The target is SAMN05421771_0962, a protein of the UPF0102 family. Its binding site spans several strands, the adjoining loops and nearby helices, and presents aromatic side chains alongside polar and backbone groups.

The target sequence, which may represent a single domain, is: MIPWPVQEWGIRRLDALAARFGRPTGLPAHLETGLRGEREAFFYLRRVGDTVVARRWTSAKVRGDVDLIAWSGQTLCFVEVKARTARDPFTAESAVDRSKREQLRRLVNVYLKAFEEPARDRIEVRFDVLSVYLLPGGPEFERLEGAFGWYERSNRS

The starting design, an 89-residue minibinder, is: PELPLPMETFKIYTLVAGYEQMIKEGSDPKNIEENKKALEELYKVKGKEFDELEKSLKEFLKDPDISKKQRKYLQRIYDALMEIMEGAQ

Predicted complex (target, then binder):
Amino acid sequence: MIPWPVQEWGIRRLDALAARFGRPTGLPAHLETGLRGEREAFFYLRRVGDTVVARRWTSAKVRGDVDLIAWSGQTLCFVEVKARTARDPFTAESAVDRSKREQLRRLVNVYLKAFEEPARDRIEVRFDVLSVYLLPGGPEFERLEGAFGWYERSNRS
Amino acid sequence: PELPLPMETFKIYTLVAGYEQMIKEGSDPKNIEENKKALEELYKVKGKEFDELEKSLKEFLKDPDISKKQRKYLQRIYDALMEIMEGAQ
């Protein structure tokens, strides 16, 4: 039996090795950037203590996907990853258009239906945006926790 | 009745359930495989929580008071969990 502090050290070491040696295959450059961005986001969330398991979660019932699903403490986070190769100081960190917000809410509702009703009601859900900047000096991250909620402001319909 | 799980074990349960749902709905096989591998890696570092989940599911499935629908659902979760744990060996 391995004590938890030793297991945590092993996780941190594996994360460091993956960051150092995580080379993509010989894919086209724009696909490589997207795949690298998602990989970097996955390891970043693990480094900050999230339990990350679902990547590009999909359902046949709803179009689109959820980039990452992760437990952050007692909150189940549905994370949209935005990977970029350059820093844009004008970029709005919280902007997720209405169509995408509605799509993500539908996907998350389908995901939560997998659970029994009492357990489902106890799951605190949050929608996050994680920006990944793939810069020459190494990746940088900006996480906007709770970028939007279940309801649009002023929308009762 | 509810499946009584400590919080850290419940987190594993939710992740396995999401994976099982992708399989049941016939999601993209590449995405299913990526999620399976992520769970297998997680097992290697959170093995105690996976083992606790396995034991809890096995015991709960013996409960005569759970409905046939709940038993069928939890059996699929158990089968998915066993697939992950065996694949990580």

All structures and changes in binding described here come from computation, not experiment. Each mutant is compared with the best design so far, called the reference, and a replacement is carried forward only where stated.

## M7R

The M7R mutant is predicted to associate with the target about as readily as the reference. Methionine, in the binder's first helix, rests against target W71 and Q74. Arginine leaves W71 but adds a hydrogen bond to Q74, and binder E2 gains a salt bridge with target R122. These changes may offset one another.

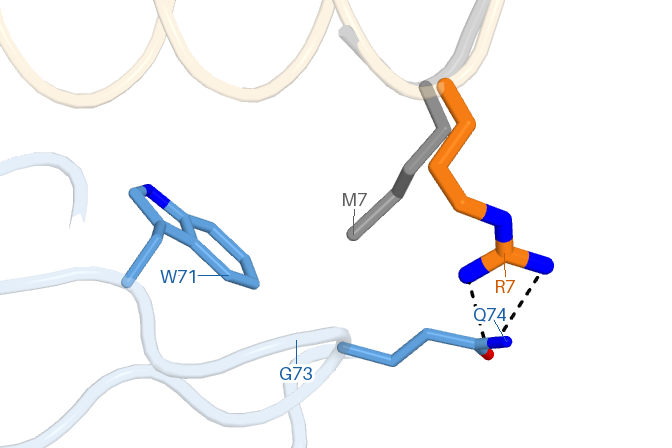
M7R beside target W71, G73 and Q74, with the old side chain in gray, the new one in orange and target residues in blue. Only one of the repeated predictions is pictured each time, with dashes for its possible hydrogen bonds; the description keeps to bonds found in a majority of the models.

## Q21F

For the Q21F mutant, the computed strength of binding persists. Glutamine touches target W57, V110 and A114 and hydrogen-bonds to the V110 backbone. Phenylalanine gives up that bond and W57 but reaches target K113, so nonpolar packing plausibly makes up the difference.

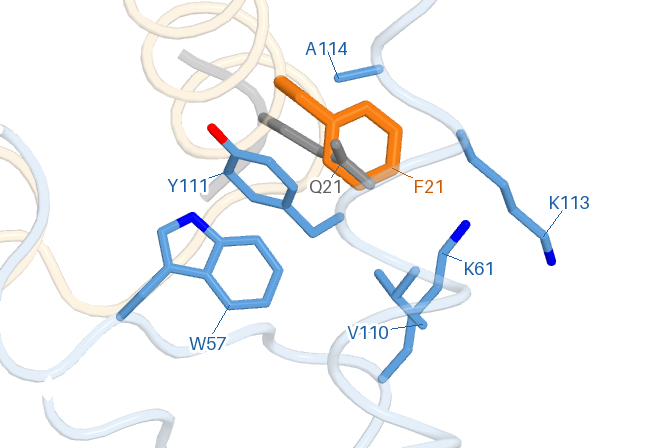
Q21F with target W57, V110, K113 and A114.

## E25I

If E25I is applied to the binder, binding is expected to go down. Glutamate hydrogen-bonds to target S59 and the A60 backbone and forms a salt bridge with K61. An isoleucine side chain can do none of this, which may explain the loss, although the mutant cannot be placed reliably on the target.

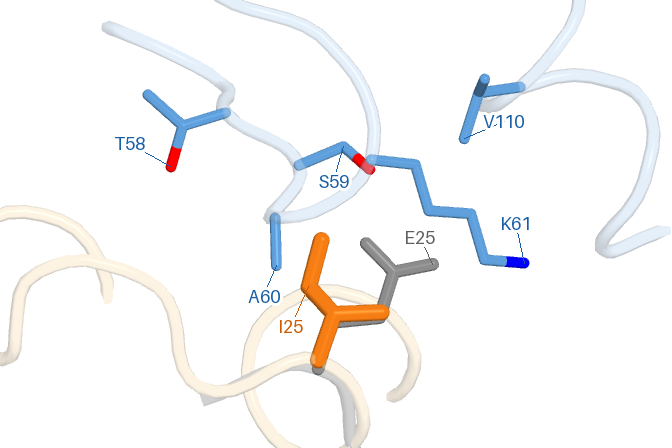
E25I laid onto the reference pose, near target S59, A60 and K61.

## T14S

In the T14S mutant, the modelled interaction is far weaker than in the reference. Threonine lies against target W71 and F115, hydrogen-bonding to W71 and, through its backbone, to Y111. Serine lacks a methyl group that may fill space between the aromatic rings, but the mutant's pose is too uncertain to confirm this.

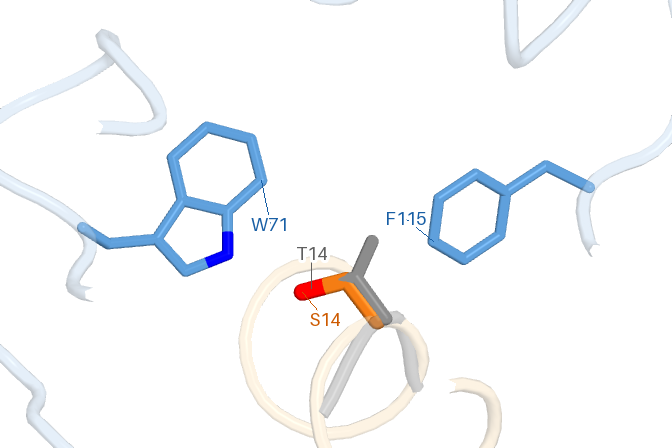
T14S superimposed on the reference pose, with target W71 and F115.

## A17V

For predicted binding, A17V is highly beneficial. Alanine, in the first helix, reaches only target F115, whereas valine covers A114 as well. The branched side chain probably fills this nonpolar patch more completely, and a new hydrogen bond from binder Q70 to target E116 may contribute. This mutant becomes the reference.

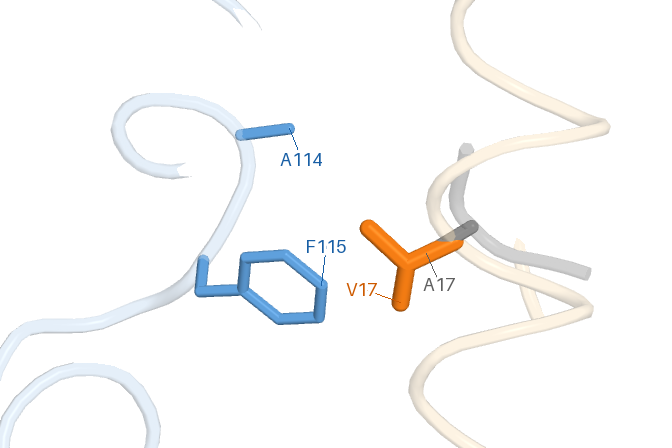
A17V beside target A114 and F115.

## N35L

Against the reference, the N35L mutant loses heavily on predicted affinity. Asparagine, in the second helix, contacts target A54 and hydrogen-bonds to the R55 backbone, while leucine holds no lasting contact. Binder M7, T14 and Q21 also lose interactions, suggesting that this polar anchor helps to seat the first helix too.

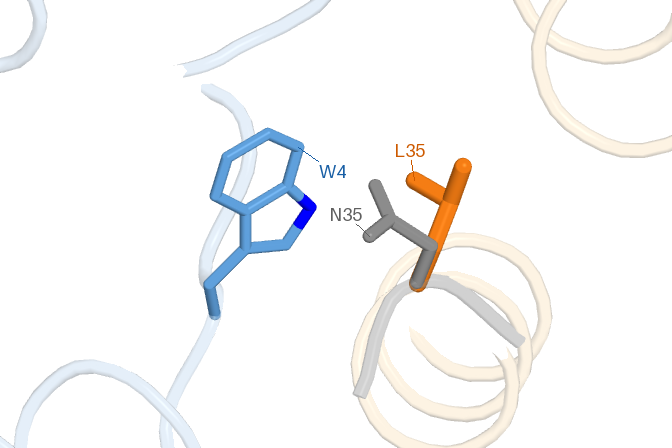
N35L with the old binder laid onto the new pose, showing target W4.

## L15W

The L15W mutant is expected to associate about as readily as the reference. Leucine touches target V53; tryptophan spreads along the strand from V52 to A54 and hydrogen-bonds to the V53 backbone. Binder S27, however, loses a hydrogen bond to target T58, possibly cancelling the gain.

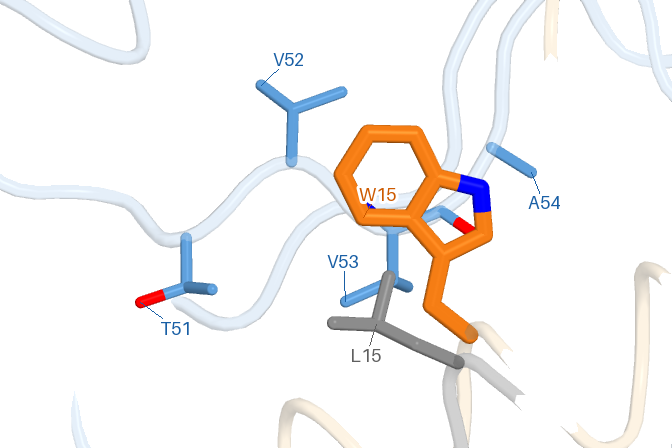
L15W along target T51, V52, V53 and A54.

## L74Y

With L74Y, the computed strength of binding grows. Leucine, in the fourth helix, has no stable contact with the target, but tyrosine lies against target E116 and hydrogen-bonds to it. Its longer reach and hydroxyl group appear to outweigh losses elsewhere, including the bond from binder N31 to the target R56 backbone. L74Y joins A17V in the reference.

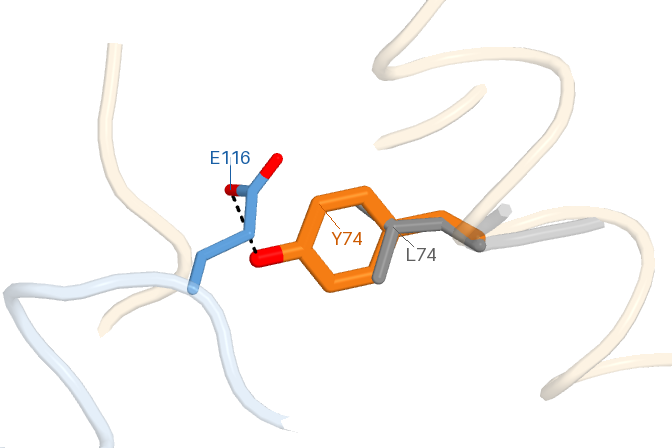
L74Y beside target E116.

## F10W

If F10W is introduced, binding is predicted to fall sharply. Phenylalanine, in the first helix, sits among target W71, A119, R122 and I123. Tryptophan loses R122, and binder M7 parts from target W71. The larger ring probably fits this pocket poorly and displaces the helix.

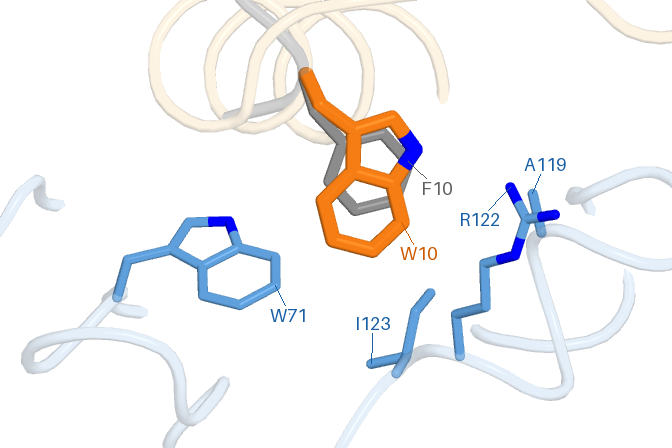
F10W with the old binder laid onto the new pose, among target W71, A119, R122 and I123.

## E25S

In the E25S mutant, the modelled interaction is about as strong as in the reference. Serine gives up target S59 and K61 but keeps the hydrogen bond to the A60 backbone. Taken with E25I, this suggests that the target loop needs a polar partner more than it needs a salt bridge.

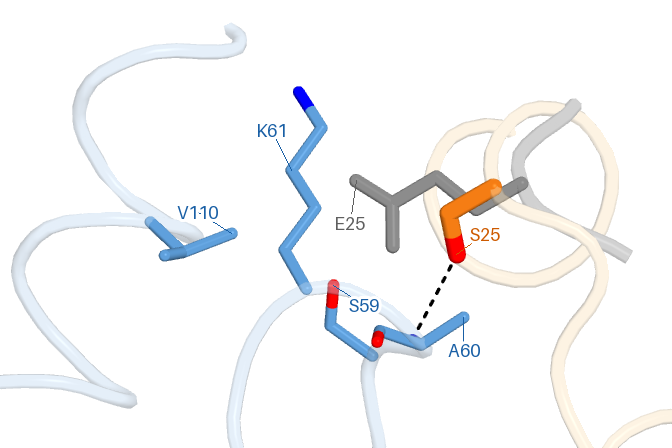
E25S near target S59, A60, K61 and V110.

## Y13F

For predicted binding, Y13F is neutral. Both rings lean on target F115 from the first helix, so the tyrosine hydroxyl seems to add little.

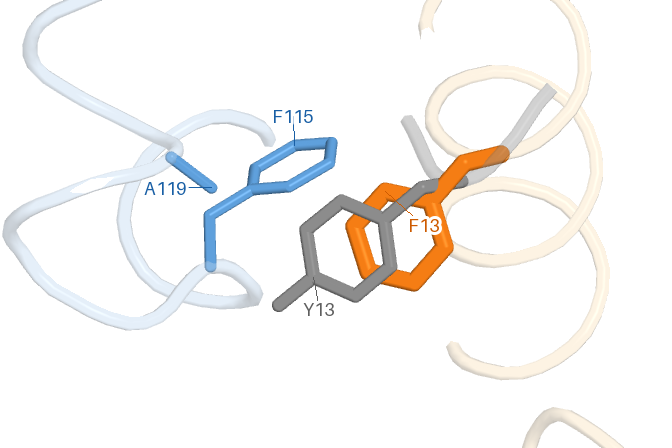
Y13F with target F115 and A119.

## V17K

The V17K mutant roughly ties with the reference on computed affinity. Lysine retains contact with target A114 and F115, presumably because its hydrocarbon stem, like valine, covers more surface than alanine. Nearby contacts rearrange, with binder Y73 moving its hydrogen bond from the backbone of target A114 to that of E116.

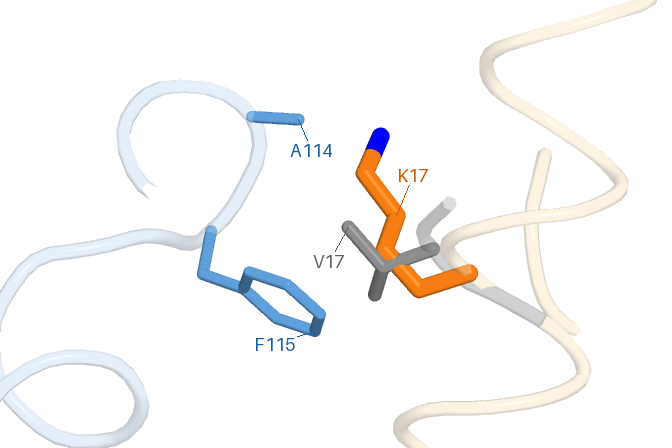
V17K beside target A114 and F115.

## T14S with V17 and Y74 present

In this background, the T14S mutant is predicted to associate less readily than the reference. Serine preserves the hydrogen bonds to target W71 and Y111 and still touches W71 and F115, so these contacts do not explain the loss. Looser packing without the methyl group would fit both tests of this replacement.

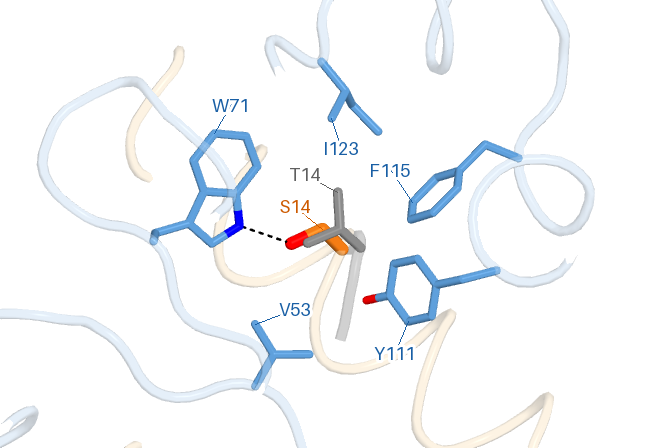
T14S among target V53, W71, Y111, F115 and I123.

## E34L

For the E34L mutant, the expected strength of binding holds steady. Glutamate, in the second helix, only grazes target R55 and R56, whereas leucine settles against both. The closer packing may be balanced by the removal of a negative charge near these arginines.

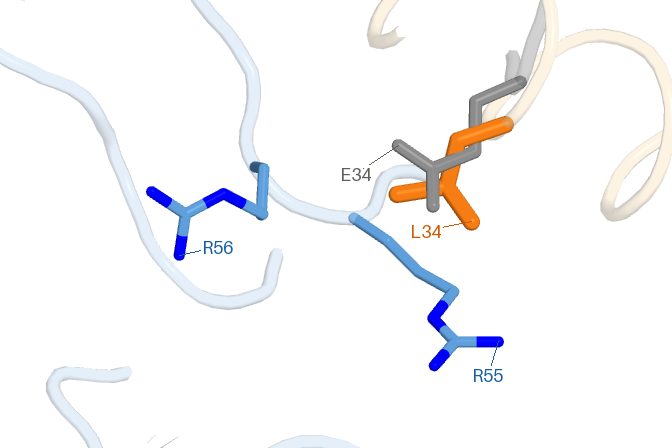
E34L beside target R55 and R56.

## E2T

If E2T is applied, computed binding stays flat. Glutamate and threonine both touch target P118 from the binder's N-terminal loop, a contact that apparently depends little on charge or length.

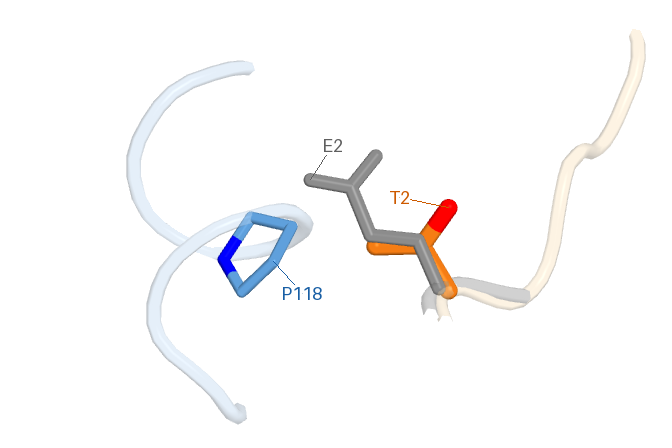
E2T next to target P118.

## A38H

In the A38H mutant, the modelled interaction is stronger than in the reference. Alanine, in the second helix, scarcely reaches target R55. Histidine extends to target F42 and V52 and hydrogen-bonds to the V52 backbone, while binder N31 regains its bond to the target R56 backbone. A polar ring seems well suited to a spot where nonpolar side chains adjoin an accessible strand backbone. The replacement is carried forward.

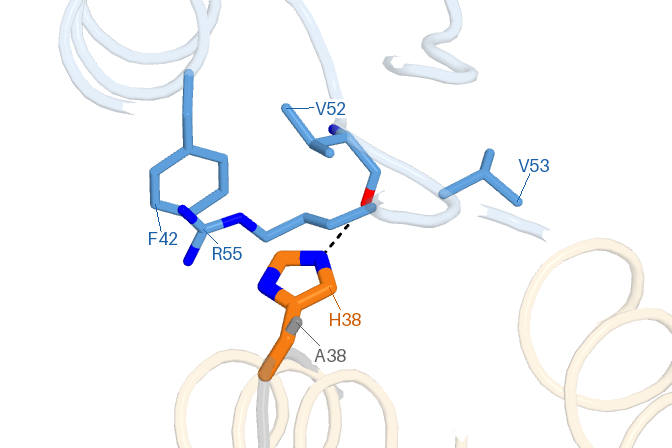
A38H with target F42, V52, V53 and R55.

## H38N

For predicted binding, H38N is detrimental. Asparagine still touches target F42 and bonds to the V52 backbone, but no longer packs against V52. Binder G18, S27 and N31 also lose hydrogen bonds to the target loop from R56 to T58. The histidine ring therefore appears to supply a fit that the hydrogen bond alone does not.

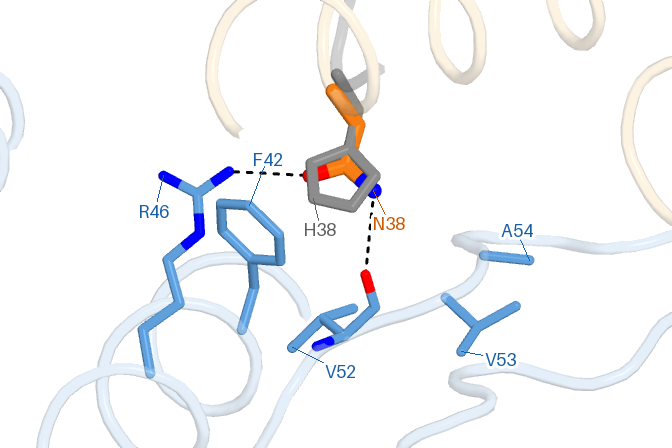
H38N among target F42, R46, V52, V53 and A54.

## The resulting interface

The best design combines A17V, L74Y and A38H and is predicted to bind far better than the starting design.

Its sequence is: PELPLPMETFKIYTLVVGYEQMIKEGSDPKNIEENKKHLEELYKVKGKEFDELEKSLKEFLKDPDISKKQRKYYQRIYDALMEIMEGAQ

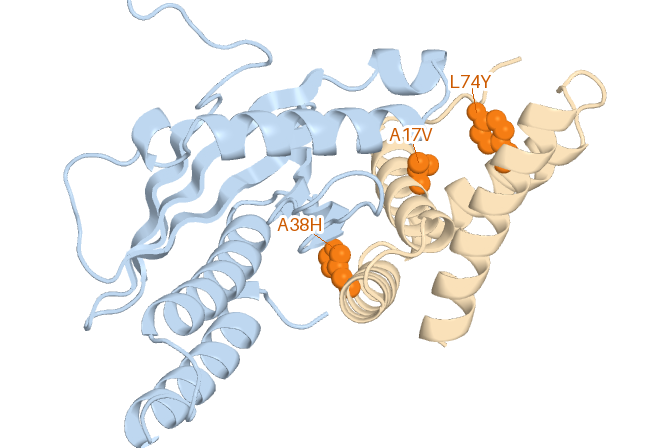
The whole final complex, with the target in pale blue, the binder in pale orange and the side chains introduced by A17V, A38H and L74Y as orange spheres.

The predictions favor a binder whose first helix fits closely over target W71 and F115. Size matters here: phenylalanine is preferred to tryptophan at binder position 10, and threonine to serine at 14. Position 17 benefits from enough hydrocarbon to cover target A114 and F115, whether from valine or lysine.

Around this core, the favored side chains form hydrogen bonds. On the binder these are asparagine at 35 for the target R55 backbone, histidine at 38 for both packing and bonding at target V52, glutamate or serine at 25 for the target loop around A60, and tyrosine at 74 for target E116. Binder positions 2, 7, 13, 15, 21 and 34 each tolerate the one replacement tried, with no predicted gain even where contacts are added. The changes that the predictions discourage are enlarging the ring at 10, trimming the side chain at 14 or 38, and placing aliphatic residues at the polar anchors 25 and 35.